The target is a VRR-NUC domain containing protein from an uncultured Caudovirales phage. Its site spans several helices and nearby loops, and the binder is a nanobody.

Target sequence: MNVKTFKKTYKKSVPKPKNAPESEANQQEIVIKYLRLAYPHALYCASAGGMRTSYLQAIKMKRTGYVKGFPDLFIYEPNQDYHGLAIEMKKEKKGVASPEQKSWQEQLRNRGYASYICKGSEEAIKVIDEYFNS

Starting nanobody: QVQLQESGGGLVQPGGSLRLSCAASGLTLVGSIDSWYRQAPGKERELVATTPSFRTPGQYADSVKGRFTISRDNAKNTVSLQMNSLKPEDTAVYYCNLIRFGDNYYDDYWGQGTQVTVSS

Predicted structure:
């Protein structure tokens, strides 16, 4: 995808947005904005697993291949050491990875992927930077 | 109070060089993406160069690649744009942009702009 993520409308002064409620989705939006600006050619996709679904839709997702605990963000760019980078987003110090999320982390690492549980957007940004500049 | 102060613009002959500087006060550049944009009269503003946070190499528009170099000094809280081999089409107002990323927000800051004129 050849998207020029650096094109930006000039703004003379932009008021600081008020903080959104603490959530994994809000912090993930910040990480995605960073990723698009800092690594505009990186191939990535976020998981839709955190979206609200009906009971019947959840059954259908599982039958069509969704596996519980799949990471929130997957970066499909290899580096010198790994085939790609998976990130599970948690609220800062209050987030706790589920057993399924921890199992995904271990299984990905065993298959040559970097995999991290990141508590907050700042930690995720540091992990992404280190991954691309290792 | 966060402010960006641009400097280094001016009049220069084709083939000449200028160094733009952007000093940030009121915050550190750590965890930020710093960019230079330019806008020529009657045209849309365009990205010229960006240096993402934390040891990431600079990225450039095709029109300036090889001639311009963005650099960052986190200790001095400054971002610079070295512009070599300047051409008349580089004439524009150049703007410093800083986006700082935190856990619950990001902040988008702009300087007032500095004029660069390349004239024979």
């Amino acid at each position: 995808m050849n998207v020029k993520t650096f094109k930006k409308t000039y703004k003379k002064s932009v008021p600081k947005p008020k903080n959104a409620p603490e959530s994994e989705a809000n912090q993930q939006e910040i990480v995605i904005k960073y990723l698009r600006l800092a690594y505009p050619h990186a191939l990535y996709c976020a998981s839709a697993g955190g979206m609200r679904t009906s009971y019947l839709q959840a059954i259908k997702m599982k039958r069509t291949g969704y596996v519980k605990g799949f990471p929130d963000l997957f970066i499909y760019e290899p580096n010198q050491d790994y085939h790609g980078l998976a990130i599970e987003m948690k609220k800062e110090k209050k987030g706790v990875a589920s057993p399924e999320q921890k199992s995904w982390q271990e299984q990905l690492r065993n298959r040559g992927y970097a995999s991290y549980i990141c508590k907050g957007s700042e930690e995720a940004i540091k992990v992404i930077d280190e991954y691309f500049n290792s | 109070q966060v402010q960006l102060q641009e400097s280094g613009g001016g009049l220069v002959q084709p083939g000449g060089s200028l160094r733009l500087s952007c000093a940030a006060s009121g915050l550190t550049l750590v965890g930020s993406i710093d960019s230079w944009y330019r806008q020529a009269p009657g045209k849309e503003r365009e990205l010229v160069a960006t240096t993402p946070s934390f040891r990431t190499p600079g990225q450039y528009a095709d029109s300036v690649k090889g001639r311009f170099t963005i650099s960052r000094d986190n200790a001095k809280n400054t971002v610079s744009l070295q512009m070599n081999s300047l051409k008349p089409e580089d004439t524009a107002v150049y703007y410093c942009n800083l986006i700082r990323f935190g856990d619950n927000y990001y902040d988008d800051y702009w300087g007032q702009g500095t004029q660069v004129t390349v004239s024979s």

Numbering runs sequentially along each chain rather than by an antibody scheme. The site has a largely hydrophobic helical face (I30, Y34, L37, A38), with acidic E92, E122 and D129 nearby. Every effect reported here rests on a computed assessment of a predicted interface, so neither structures nor outcomes are measured. Each step alters the running best, initially the starting nanobody.

What do N104I and Y106E do in CDR3? Binder N104 grazes target N19, A20, Q27 and I30, while Y106 rests against target K33. The pair scores below the start and is dropped. The variant cannot be placed reliably; losing the ring against K33 may matter, but neither swap is isolated.

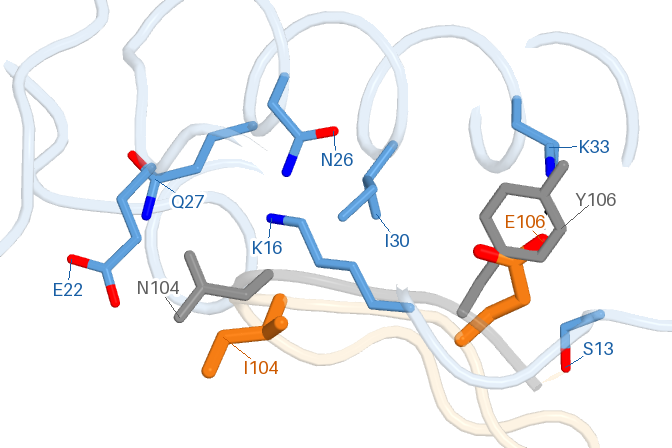
Y106E and N104I near target Q27, I30 and K33, with old side chains gray, new ones orange and target residues blue. In every panel, a dashed line is a polar contact in that particular model; the text counts only contacts that most of the models share.

How do Y105M and D108V fare in the same loop? Binder Y105 brushes target N19 and I30, and D108 has no regular partner. The modelled interaction gets weaker, so the start stays. No dependable pose emerges, and the sparse original contacts do not explain the loss.

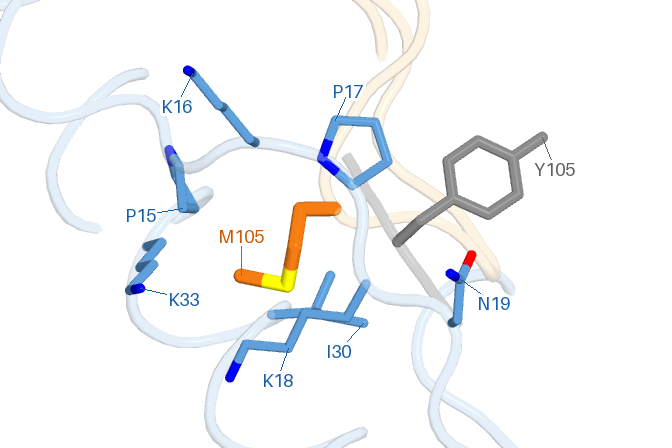
Y105M near target P17, K18, N19 and I30.

What about Y106K with D108E? Binder Y106 lies on target K33, while D108 lacks a lasting contact. This variant ranks lower and is set aside, its placement uncertain. Lysine beside K33 could be repelled, though the setbacks with either charge at 106 also fit a need for the ring.

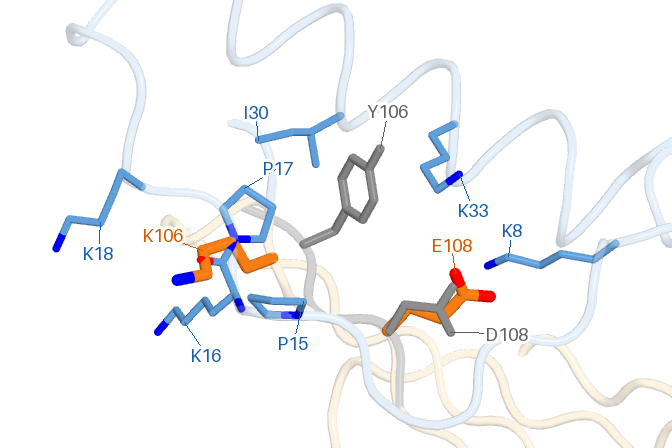
Y106K and D108E, overlaid on the earlier pose, near target K8, K18 and K33.

How does F54L in CDR2 combine with I99F in CDR3? Binder F54 leans on target D129, and I99 just reaches target L37. The combination is predicted to be deleterious and is not kept. Without a trustworthy pose, a lost ring at 54 cannot be distinguished from crowding at 99.

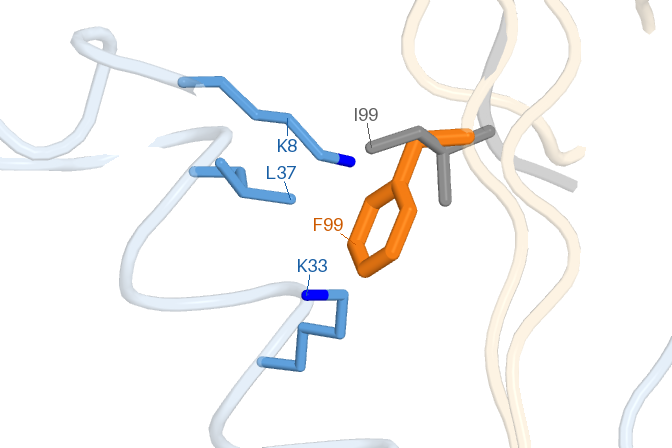
I99F, overlaid on the earlier pose, near target K8, K33 and L37.

What happens with F101L alone? This CDR3 phenylalanine nestles among target I30, K33, Y34 and I125. Leucine scores below it, so F101 stays. The binding arrangement becomes uncertain, suggesting that hydrophobicity is not enough and that the broad ring is needed to span these residues.

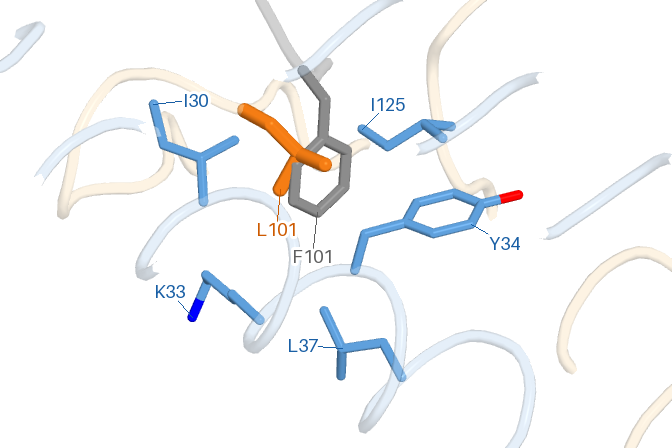
F101L, overlaid on the earlier pose, among target I30, K33, Y34, L37 and I125.

What does D103N change? In CDR3, D103 hydrogen-bonds to the backbone of target S121 and E122 and lies against E122, its charge close to both E92 and E122. The swap ranks higher and enters the running best. In a shifted pose, N103 keeps the backbone bonds and packing and hydrogen-bonds to E92. The amide probably relieves repulsion while preserving the shape.

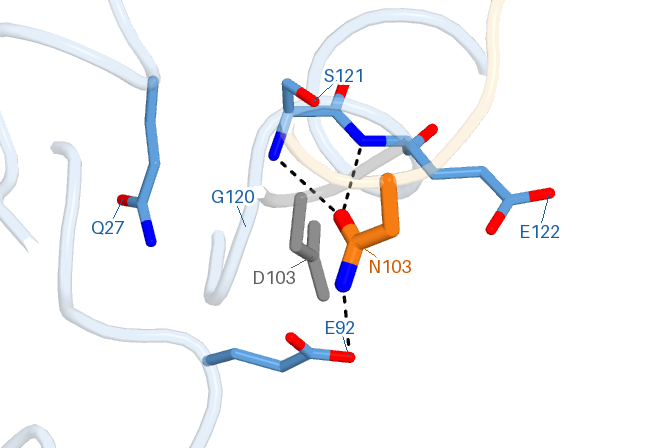
D103N beside target E92, G120, S121 and E122.

How does N104R do on this background? Binder N104 now hydrogen-bonds to target Q27 and E92, rests on Q27, and bonds through its backbone to S121. The swap is predicted to be neutral and is not adopted. As the pose moves, arginine forms salt bridges with target E22 and E92 but approaches K93. That repulsion and the lost hydrogen bonds may offset the gain.

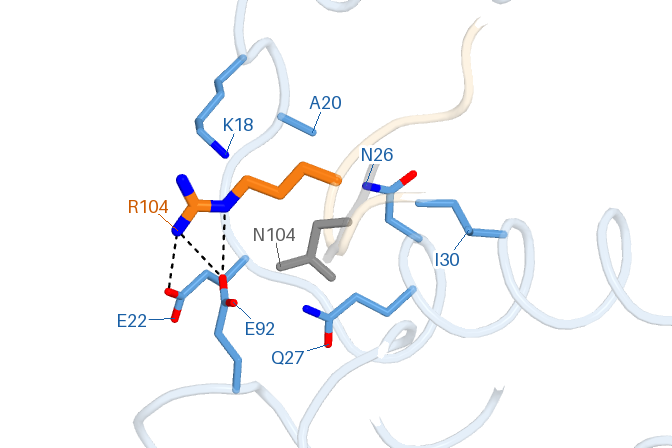
N104R near target E22, Q27 and E92.

What follows from F54L with N103H? Binder F54 now touches target N133, while N103 bonds to target E92 and the backbone of S121 and E122. The modelled interaction weakens, leaving the running best unchanged. No reliable placement is found. Histidine may fit the polar niche poorly, but F54L could also be responsible.

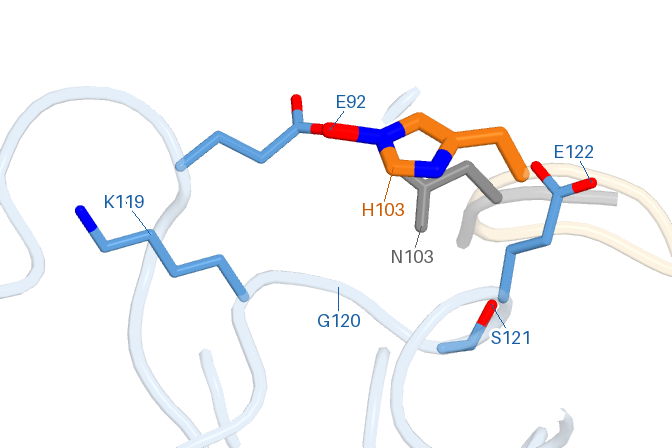
N103H beside target E92, G120, S121 and E122.

What do T50F and D108E do together? T50 in CDR2 skims target L37, and binder D108 has no steady partner. The pair scores above the running best and is carried forward. The nanobody repositions, with F50 against target V3 and F6 and E108 against Y10. Binder I33, L47 and I99 gain target F6, V3 and Y10 respectively, while I33 leaves Y34, Q59 leaves P40, and N103 loses its bond to the E122 backbone. Covering the target's hydrophobic N-terminal residues plausibly outweighs those losses, though the swaps share the credit.

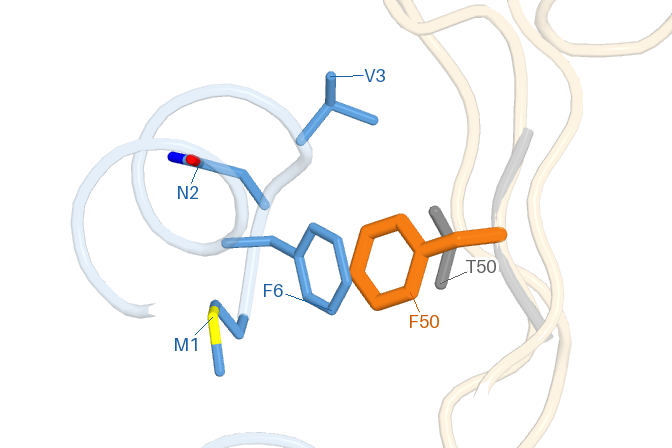
T50F near target M1, V3 and F6, with the old binder overlaid on the new pose.

How about R55Q with E108R? R55 in CDR2 lies against target N133 and bonds to its backbone, while binder E108 touches target Y10. The variant ranks far lower and is discarded. Its pose is unresolved; arginine may be unwelcome near the target's lysine-rich N-terminal stretch, and the hold on N133 may also suffer.

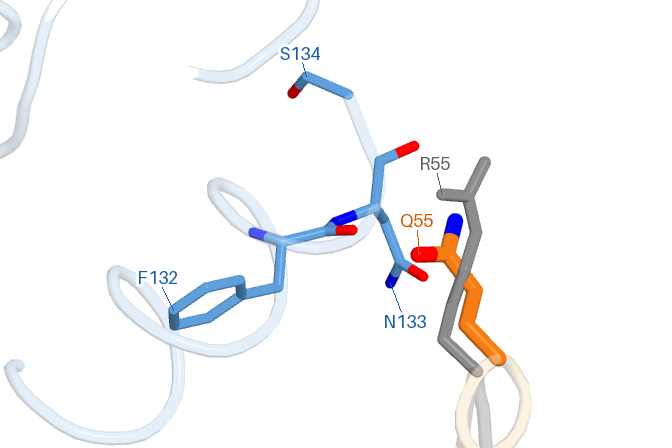
R55Q, overlaid on the earlier pose, near target F132, N133 and S134.

What comes of I99Y with N103H? Binder I99 contacts target Y10, and N103 sits among target E92, G120 and E122, hydrogen-bonding to E92 and S121. The modelled interaction gets much weaker, and neither swap is kept. There is no dependable pose. A second setback involving histidine suggests that 103 needs a compact side chain, although both came with another swap.

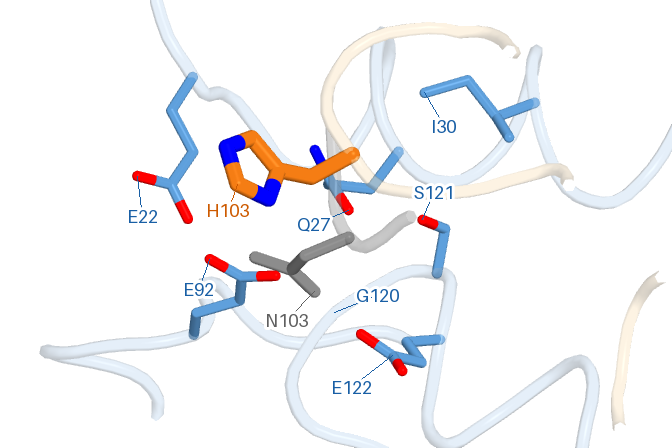
N103H near target Q27, E92, S121 and E122.

Where do F50P and G102Q lead? Binder F50 covers target V3 and F6, and G102 in CDR3 bonds through its backbone to target S121. The result scores below the running best, which stands. Q102 keeps that bond in a shifted pose, but proline finds no steady partner, and binder I33 and L47 lose their N-terminal contacts. This lost packing may outweigh new contacts with target Y34, E122 and F132.

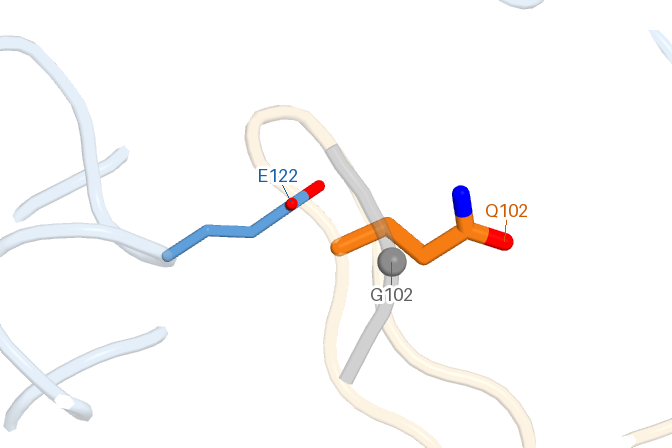
G102Q beside target E122, with the old binder overlaid on the new pose.

What is the effect of G31I, G102N and D107Y? G31 in CDR1 lightly touches target Y34, I125 and D129. In CDR3, G102 bonds to target S121 and D107 grazes K18. The trio is predicted to be beneficial and joins the running best. I31 fits against target Y34, E122, I125 and K126, N102 keeps the backbone bond and meets E122, and Y107 lies on P17. The pose shifts, restoring binder I33 to Y34 and N103 to the E122 backbone at the cost of contacts with target V3, F6 and N133. Added nonpolar packing is a likely reason, but no swap is isolated.

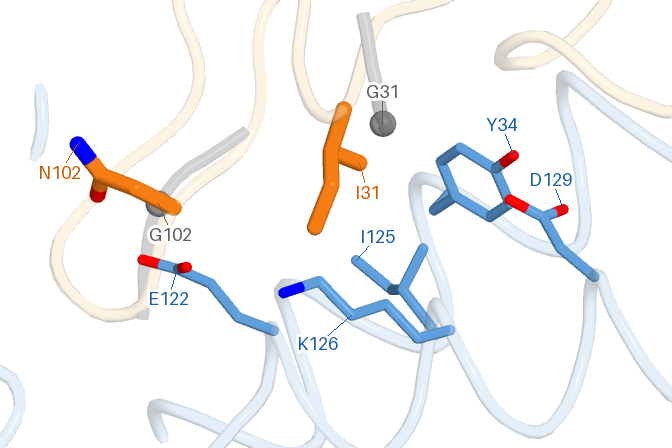
G31I and G102N near target Y34, E122, I125 and K126.

What does F50Y do? At this point binder F50 only brushes target L37 and A38. Tyrosine ranks about level, so phenylalanine stays. The new ring makes glancing contact with target M1, L37 and P40, and its hydroxyl apparently adds little.

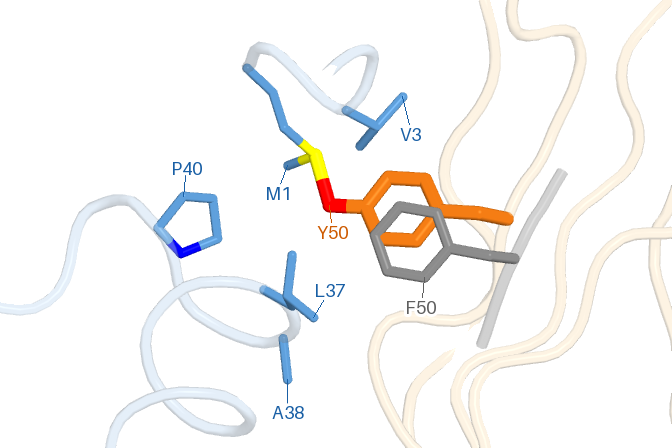
F50Y near target M1, L37, A38 and P40.

How does CDR2 respond to F50T, R55L and T56V? Binder F50 skims target L37 and A38, R55 forms a salt bridge with E130 and touches N133, and T56 hydrogen-bonds to N133. The variant scores far below the running best and is dropped. In the altered pose, T50 has no lasting contact, L55 still meets N133, V56 scarcely reaches it, and binder W110 leaves target Y10. Losing the salt bridge and hydrogen bond probably contributes, as may losing the ring.

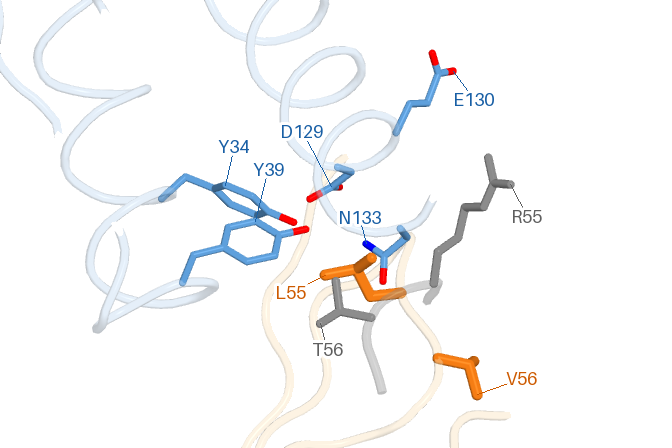
R55L and T56V near target Y39, E130 and N133.

What happens when V30S accompanies N104R? V30 in CDR1 has no regular target contact, and binder N104 now rests on target P21. The modelled interaction gets stronger, and both swaps are kept. S30 still has no partner, and R104 only grazes target E22, S23, E24 and I30. Binder N102 loses its bond to S121, and W110 its contact with Y10. These contacts do not explain the gain. Attraction to the acidic loop is possible, but N104R alone was neutral on an earlier background.

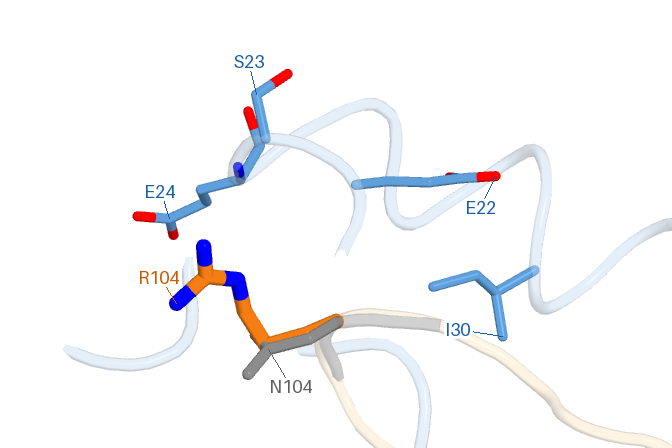
N104R near target E22, S23, E24 and I30, with the old binder overlaid on the new pose.

This design is the overall best, carrying V30S, G31I, T50F, G102N, D103N, N104R, D107Y and D108E. It ranks far higher than the start, and its interface is predicted with moderate confidence.

Final nanobody: QVQLQESGGGLVQPGGSLRLSCAASGLTLSISIDSWYRQAPGKERELVAFTPSFRTPGQYADSVKGRFTISRDNAKNTVSLQMNSLKPEDTAVYYCNLIRFNNRYYYEYWGQGTQVTVSS

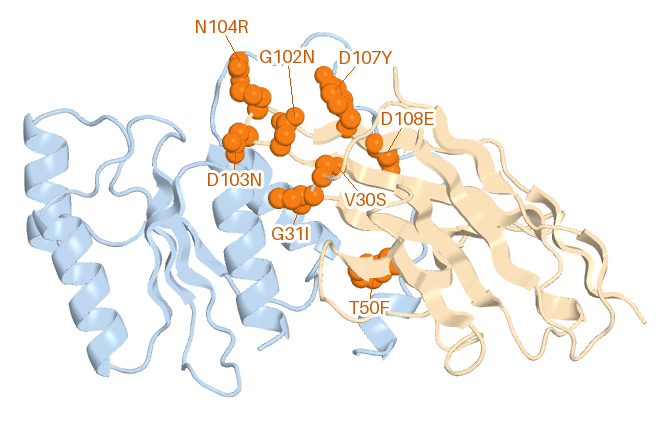
The whole final complex, with the target pale blue, the binder pale orange and side chains that differ from the start as orange spheres.

The predictions favor a binder that covers the target's hydrophobic face, with an aromatic F101 against I30, K33, Y34 and I125, and a nonpolar I33 against Y34, L37 and A38. They also favor a compact, neutral amide at binder 103, bonding to target E92 and the backbone of S121 and E122. Single swaps support the choices at 101 and 103.

Combined swaps suggest, less firmly, an aliphatic side chain at binder 31 near target I125, and rings at 50, 106 and 107 against target F6, K33 and P17 respectively. They also point to keeping binder R55 and T56 as polar partners for the target's C-terminal end. The predictions argue against an acid at 103 or leucine at 101 and, more tentatively, against histidine at 103, a charge at 106, arginine at 108, proline at 50, and nonpolar replacements at 55 and 56.